Designing a minibinder against mouse thioredoxin domain-containing protein 8

This site on mouse thioredoxin domain-containing protein 8 poses a problem of mixed chemistry. A tryptophan and several other nonpolar residues lie on loops, among acidic side chains, lysines and polar backbone groups. A binder has to cover the greasy surface while leaving the polar groups either water or a hydrogen-bonding partner.

Target sequence: MVKRIKNMSELKELFSDAGNKLVVVEFSAKWCGPCKTIAPVFQAMSLKYQNVTFAQVDVDSSKELAEHCDITMLPTFQMFKYTQKVTPFSRLKRVLCCLRSGPKSKMIFECHGADAKQLEKKIQELM

Starting binder, 83 residues: EEEVELTEEDEKFLAKFDRGSRKLVRFLLKLLKKNKVSYKSLKIAAREFYEKRKIKWNKKKALKLILRLRKYWRKFKKYSSSN

Computed backbone of the complex, before any changes:
Amino acid sequence: MVKRIKNMSELKELFSDAGNKLVVVEFSAKWCGPCKTIAPVFQAMSLKYQNVTFAQVDVDSSKELAEHCDITMLPTFQMFKYTQKVTPFSRLKRVLCCLRSGPKSKMIFECHGADAKQLEKKIQELM
Amino acid sequence: EEEVELTEEDEKFLAKFDRGSRKLVRFLLKLLKKNKVSYKSLKIAAREFYEKRKIKWNKKKALKLILRLRKYWRKFKKYSSSN
Repeated sequence: MVKRIKNMSELKELFSDAGNKLVVVEFSAKWCGPCKTIAPVFQAMSLKYQNVTFAQVDVDSSKELAEHCDITMLPTFQMFKYTQKVTPFSRLKRVLCCLRSGPKSKMIFECHGADAKQLEKKIQELM
Repeated sequence: EEEVELTEEDEKFLAKFDRGSRKLVRFLLKLLKKNKVSYKSLKIAAREFYEKRKIKWNKKKALKLILRLRKYWRKFKKYSSSN
């Protein structure tokens, strides 16, 4: 099921709830033709890959998110995974605390356009 | 695609631009009239407009045109809100 994200608070909840799952965020707009084309396929992927978290951001509905994200094309799909990989250097308190106190799912991939085959292939690769 | 009608005032505004810029501004104005469109979306749509037509993307020029359009649109939106 594709979750609609309206603000940064909901985005943080999305990443927190996803745990170790791959998170796929689609950036879209109502005026975007290719976004309309891929929408039913993206919804179907969300039902097929229940171990992946799917979300959508409408760039016109959330000024906060639109300004935060450097999106230059629509649709844009960003894929995130939470990383807890600790290196000997990152045992230092500040690096680990930043990851824990402001947990950021790391963007591991970004793609553009309504190429559903390419999108699904990448989801399968990264899940 | 649904045609968006432009008013006489809209055409007067568009006439202030050179032919190339006018095409972009007309396209974006039609988007604004049909949809709720953010500043971010105007920038994205402008880039798509240039790329589809294989015209060299000029970010500074496009942003300047978008700001002029937003100033015009804000005037229109203000009157609509008052009514």

Nothing here has been measured at the bench: the structures and all effects on binding are a model's predictions. At each step, a script makes one or more replacements in the incumbent, the best design so far. Replacements are always in the binder, and the residues they contact belong to the target.

1. The first step is N35->D + S38->Y + S41->V + A45->M. In the binder's loop, N35 grazes target W31 and S38 hydrogen-bonds to target D60. On helix 3, S41 bonds to both and A45 rests on W31. With these replacements, predicted binding weakens sharply, and the model cannot place the binder with confidence. Lost hydrogen bonds and added bulk are both plausible causes.

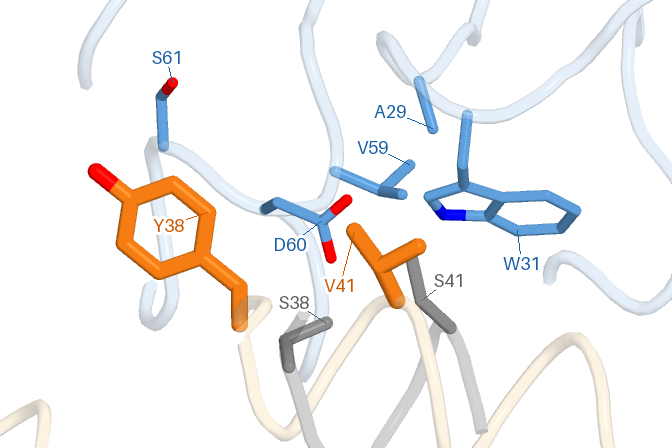
S41->V and S38->Y overlaid on the earlier pose near target W31 and D60, with old side chains gray, new ones orange and target residues blue. Dashes in these pictures mark polar contacts in a single prediction; the discussion ignores those that don't recur across predictions.

2. Next comes L31->Q + K36->R + V37->A + S41->P. Binder L31, on helix 2, lies against target W31. Loop residues K36 and V37 skim target D60, V37 also brushes W31, and S41 bonds to both. The model suggests that this set leaves affinity far lower than before. No reliable pose emerges. Proline may distort helix 3, though its effect cannot be separated from the others.

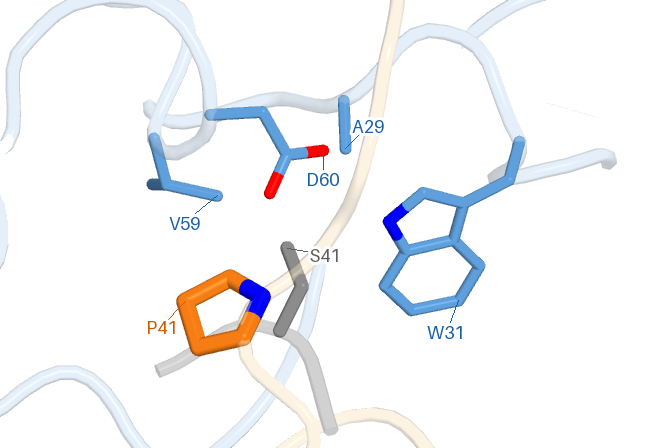
S41->P overlaid on the earlier pose near target W31, V59 and D60.

3. In K23->P + K40->L + S41->G + E48->N, only K23, on helix 2, starts without a steady contact. On helix 3, K40 meets target A66 and bonds to the backbone of C69 and I71, S41 bonds to W31 and D60, and E48 grazes W31. Adding these replacements should make modelled binding tighter, and the variant becomes the incumbent. L40 lies against A66 and E67, G41 keeps only faint contact, and P23 and N48 have no steady partner. Elsewhere, binder V37 settles on target W31 and binder R47 bonds to T72. Better nonpolar packing may outweigh the lost hydrogen bonds.

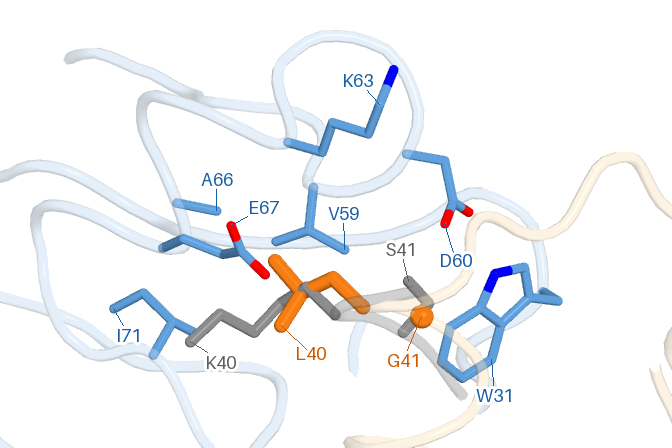
K40->L and S41->G with target W31, D60, A66 and E67.

4. V37->L + L40->T + I44->L + R47->L changes the loop contact with target W31 and three helix 3 contacts: L40 with A66 and E67, I44 with W31 and I71 through L74, and R47 with T72. In the prediction, this variant seems to bind less strongly than the incumbent. L37 still meets W31, but T40 and L47 hardly reach their partners, and L44 gains V59 while losing W31 and M73. A looser fit along helix 3 is the likely cost.

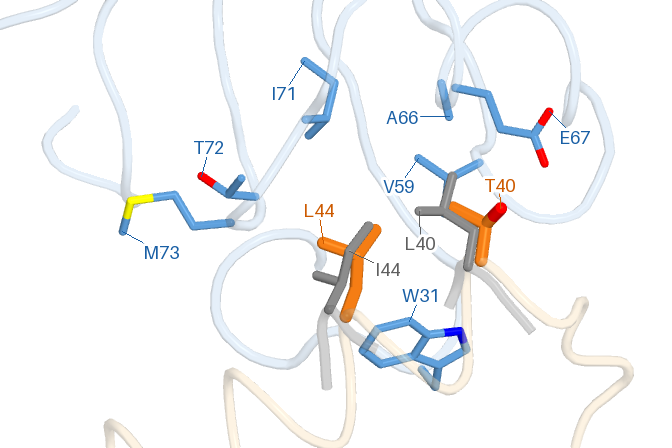
I44->L and L40->T with target W31, V59, A66, E67 and I71.

5. L40->G + A45->T alters helix 3 where L40 covers target A66 and E67 and A45 meets W31. As modelled, the binder badly underperforms the incumbent and has no dependable pose. Glycine removes a packing side chain and threonine may crowd the tryptophan; both also suit a helix less well than the residues they replace.

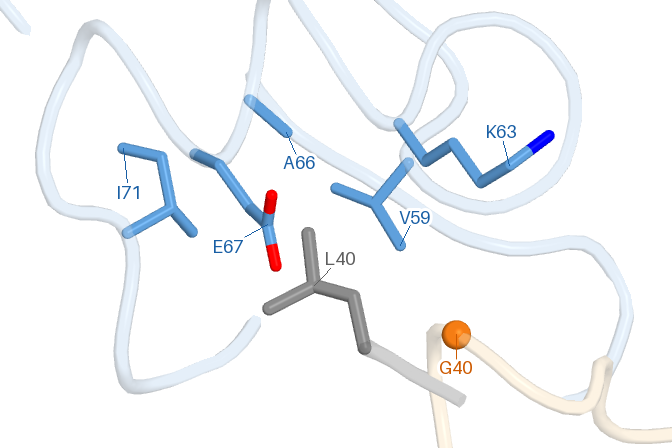
L40->G overlaid on the earlier pose near target K63, A66 and E67.

6. K43->Y replaces a helix 3 lysine that only brushes target E67. With this replacement, computed binding weakens greatly, and the binder's placement becomes uncertain. So light a contact does not explain the result, although longer-range attraction to the glutamate may matter.

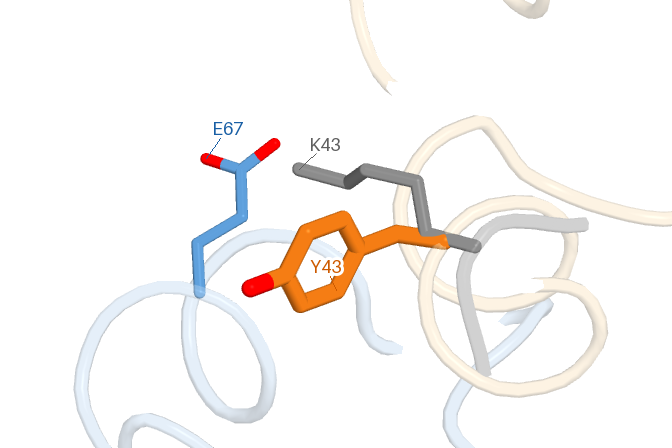
K43->Y beside target E67.

7. L40->D puts an acid in place of the helix 3 leucine lying on target A66 and E67. The model suggests that this leaves affinity much lower than before, and it offers no trustworthy pose. Aspartate probably gives up nonpolar packing while bringing a like charge close to E67.

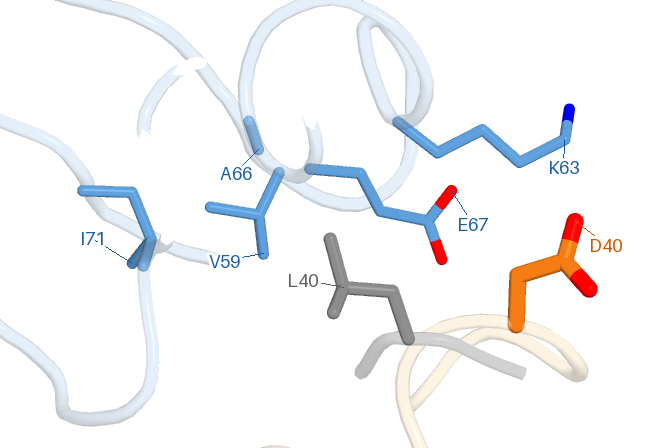
L40->D overlaid on the earlier pose near target K63, A66 and E67.

8. R47->H changes the helix 3 arginine that leans on target T72 and hydrogen-bonds to it. Adding it to the binder should make predicted binding far weaker. No convincing complex forms, perhaps because histidine, shorter and mostly uncharged, cannot match the reach of arginine.

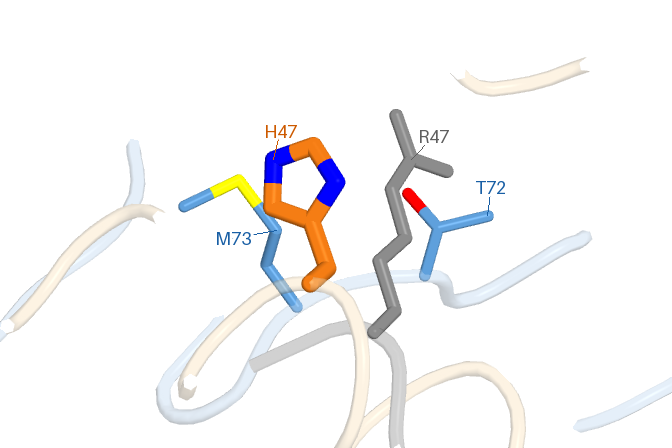
R47->H with target T72 and M73.

9. L40->A + K43->A + I44->A + E51->D shortens side chains along helix 3. L40 covers target A66 and E67, I44 spans W31 and I71 through L74, and K43 and E51 graze E67 and M73 respectively. The variant seems, by computation, to bind far less strongly than the incumbent. Its pose is unresolved, plausibly because so much nonpolar surface disappears at once.

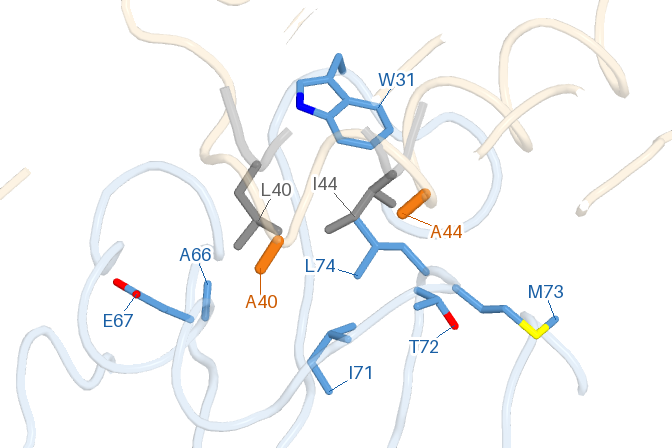
I44->A and L40->A with target W31, A66, E67 and I71 through L74.

10. I44->V takes one carbon from the helix 3 residue bridging target W31 and I71 through L74. In the model, the binder underperforms the incumbent. Valine keeps W31, T72, M73 and L74 but loses I71, which suggests that it takes the full length of isoleucine to fill this space.

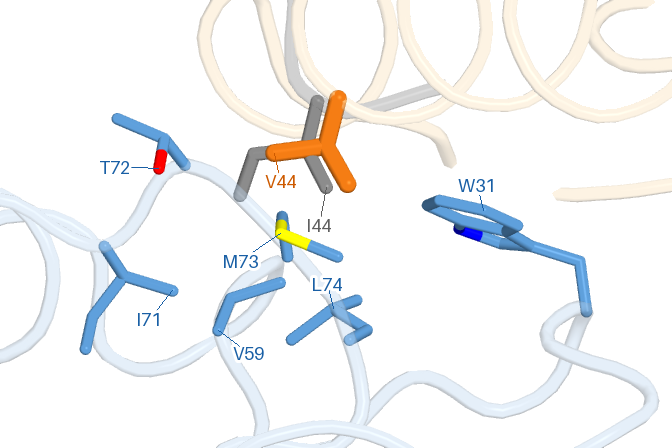
I44->V with target W31, V59 and I71 through L74.

11. L31->I + N35->H changes a helix 2 residue and a loop residue, both now resting on target W31. With this pair, predicted binding improves greatly, and both are carried forward. I31 and H35 stay on the tryptophan, H35 also reaches target K30, and binder N48 gains a hydrogen bond to the backbone of target L74. Broader coverage around W31 may seat the binder better, but neither replacement can claim the gain alone.

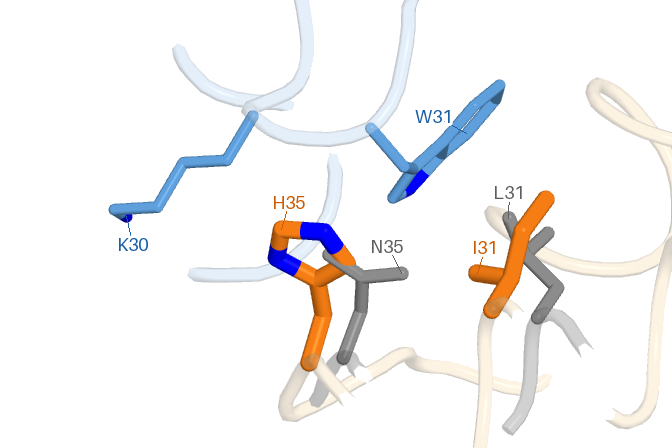
N35->H and L31->I with target K30 and W31.

12. S38->T adds a methyl group to the loop serine, which touches target D60 and K63 and bonds to D60 through both backbone and side chain. The model suggests that this leaves affinity higher than before, so T38 is kept. The contacts are unchanged and do not explain the gain. Threonine may steady the loop while preserving the hydroxyl.

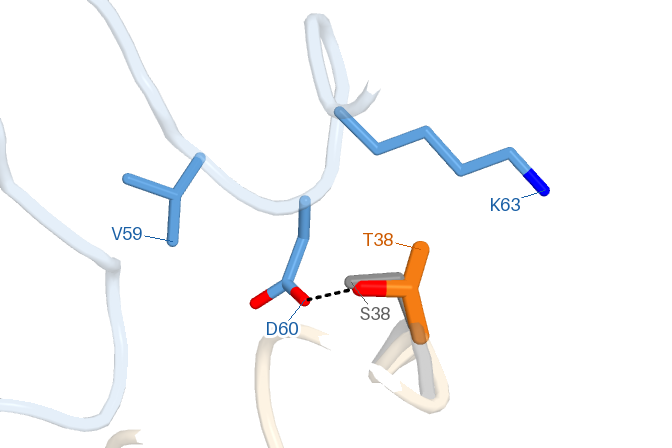
S38->T with target V59, D60 and K63.

13. D18->S + E51->H involves a loop aspartate with no steady target contact and a helix 3 glutamate now lying on target M73. Adding the pair is expected to make binding weaker. S18 remains unengaged, H51 still meets M73, and binder R47 gains contact with target T72. These contacts give no clear reason for the decline.

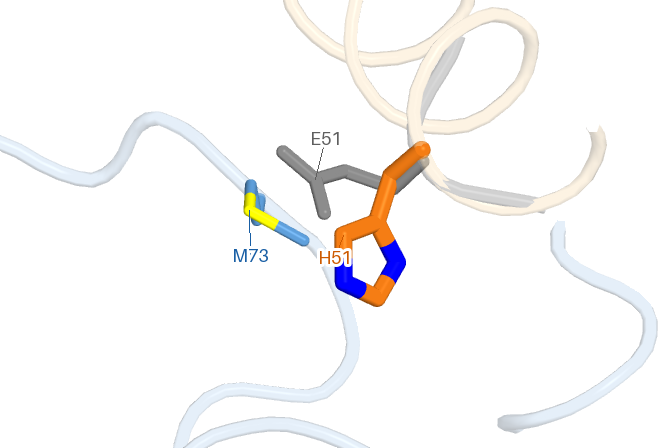
E51->H beside target M73.

14. K36->M + V37->L + L40->A + I44->L spans the loop and helix 3. Binder K36 skims target D60, V37 meets W31, L40 covers K63, A66 and E67, and I44 sits among W31, V59 and I71 through L74. The modelled variant appears to bind much less strongly than the incumbent, with no settled pose. Every new residue is nonpolar, so greasiness alone seems insufficient without the matching size and shape.

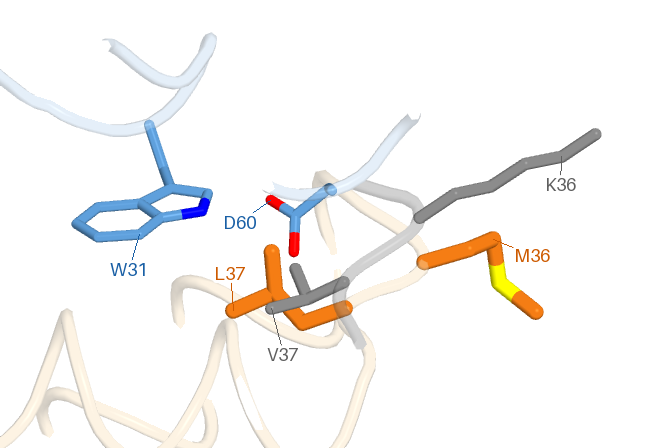
K36->M and V37->L overlaid on the earlier pose near target W31 and D60.

15. V37->A trims the loop valine that presses against target W31. On computed binding, the variant falls far short of the incumbent. It still docks, but alanine only grazes W31 and D60. The two methyl groups of valine probably supply an important part of the tryptophan's cover.

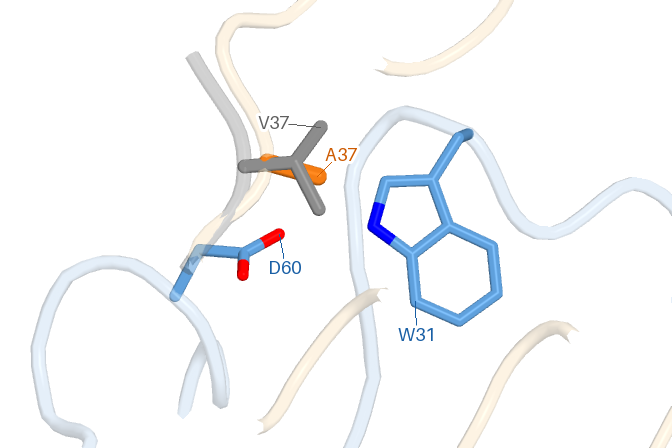
V37->A with target W31 and D60.

16. F27->R + V37->A pairs the same change beside target W31 with one at a helix 2 residue that has no steady target contact. With both, predicted binding weakens sharply against the incumbent. R27 bonds to the backbone of W31, but A37 makes only glancing contact and binder N48 loses its packing against target L74. The new bond apparently cannot make up for the missing valine.

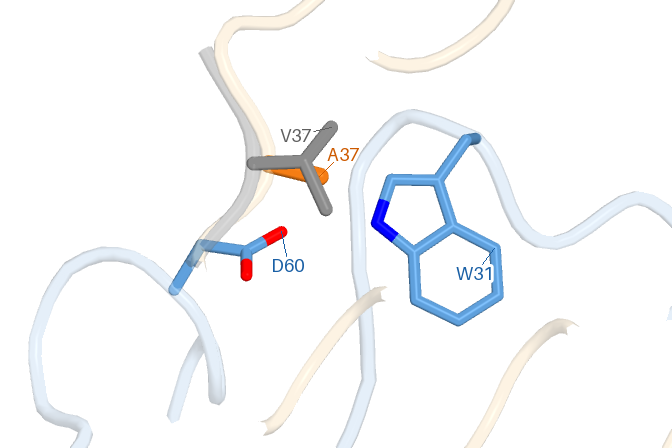
V37->A in the paired variant, with target W31 and D60.

17. Y39->F + S82->N changes a helix 3 residue and a loop residue near the binder's end, neither in steady contact with the target. The model suggests that the pair leaves affinity far lower than before, and no reliable pose remains. The contacts offer no explanation; an effect on the binder's own fold is possible.

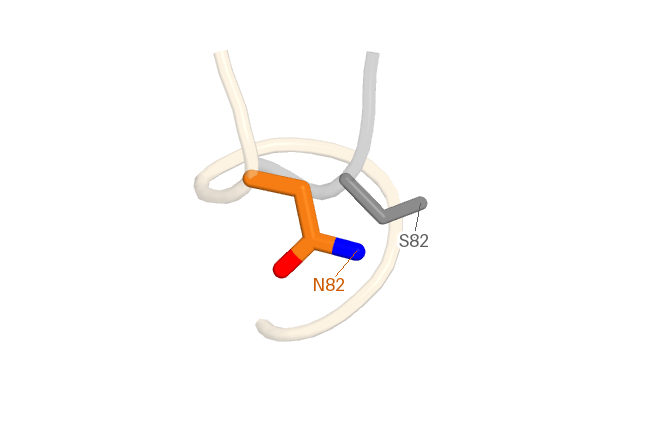
S82->N overlaid on the earlier pose, with no target residue near enough to draw.

18. I31->V + H35->W + V37->R + A45->D changes residues from helix 2, the loop and helix 3 that all touch target W31, with H35 also meeting K30. Adding this set should make computed binding much weaker. The model finds no secure placement, possibly because a bulky ring and two charges disrupt the close packing around the tryptophan.

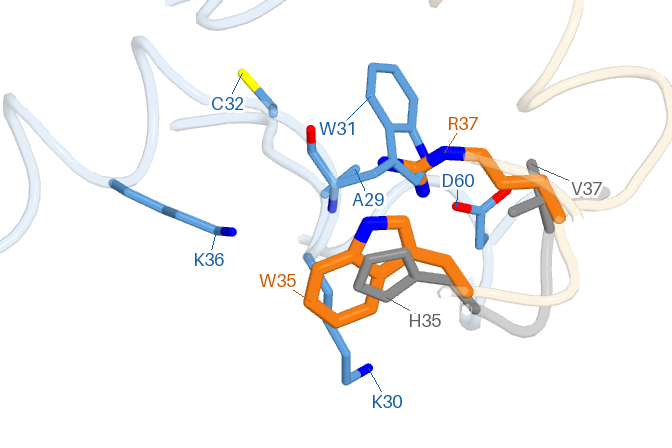
H35->W and V37->R overlaid on the earlier pose near target K30, W31 and D60.

19. I44->V + A45->T + N48->S + E51->N runs along helix 3. I44 contacts target W31, V59 and I71 through L74, A45 meets W31, N48 bonds to the L74 backbone, and E51 rests on M73. It seems from the prediction that this variant binds far less strongly than the incumbent. Its pose is uncertain. Valine at position 44 is unfavorable alone in step 10, and the other replacements may compound the loss.

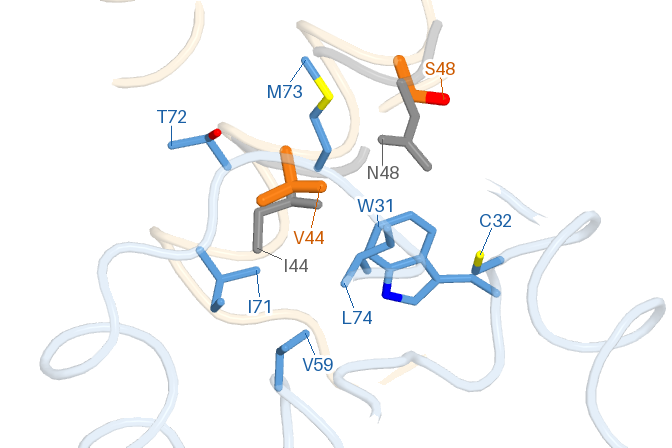
I44->V and N48->S with target W31, V59 and I71 through L74.

The best design is the one from step 12, carrying K23->P + L31->I + N35->H + S38->T + K40->L + S41->G + E48->N. It is predicted to bind far better than the start, and its interface is modelled with confidence.

Final binder: EEEVELTEEDEKFLAKFDRGSRPLVRFLLKILKKHKVTYLGLKIAARNFYEKRKIKWNKKKALKLILRLRKYWRKFKKYSSSN

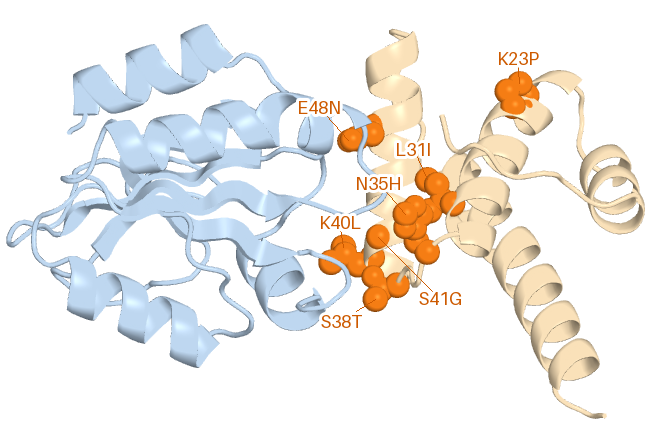
The final complex, with the target pale blue, the binder pale orange and side chains that differ from the start as orange spheres.

The predictions favor a binder that surrounds target W31 with closely fitted side chains, here I31, H35, V37, I44 and A45. The clearest evidence is for valine at 37 and isoleucine at 44, since trimming either alone costs predicted affinity. I44 also links the tryptophan to target V59 and I71 through L74. Small residues appear to suit binder positions 41 and 45, though both change only alongside other replacements.

Around that center, the model favors threonine at 38 to bond with target D60, and leucine at 40 to lie along K63, A66 and E67. It prefers lysine to tyrosine at 43 and arginine to histidine at 47. In the final pose, binder R47 and E51 rest on target M73, while N48 bonds to the L74 backbone. The predictions argue against an acid at 40, against shortening the nonpolar contacts and, more tentatively, against crowding W31 with bulky or charged groups. Binder residues without a steady target contact also deserve care, because replacing them can still sharply reduce predicted binding.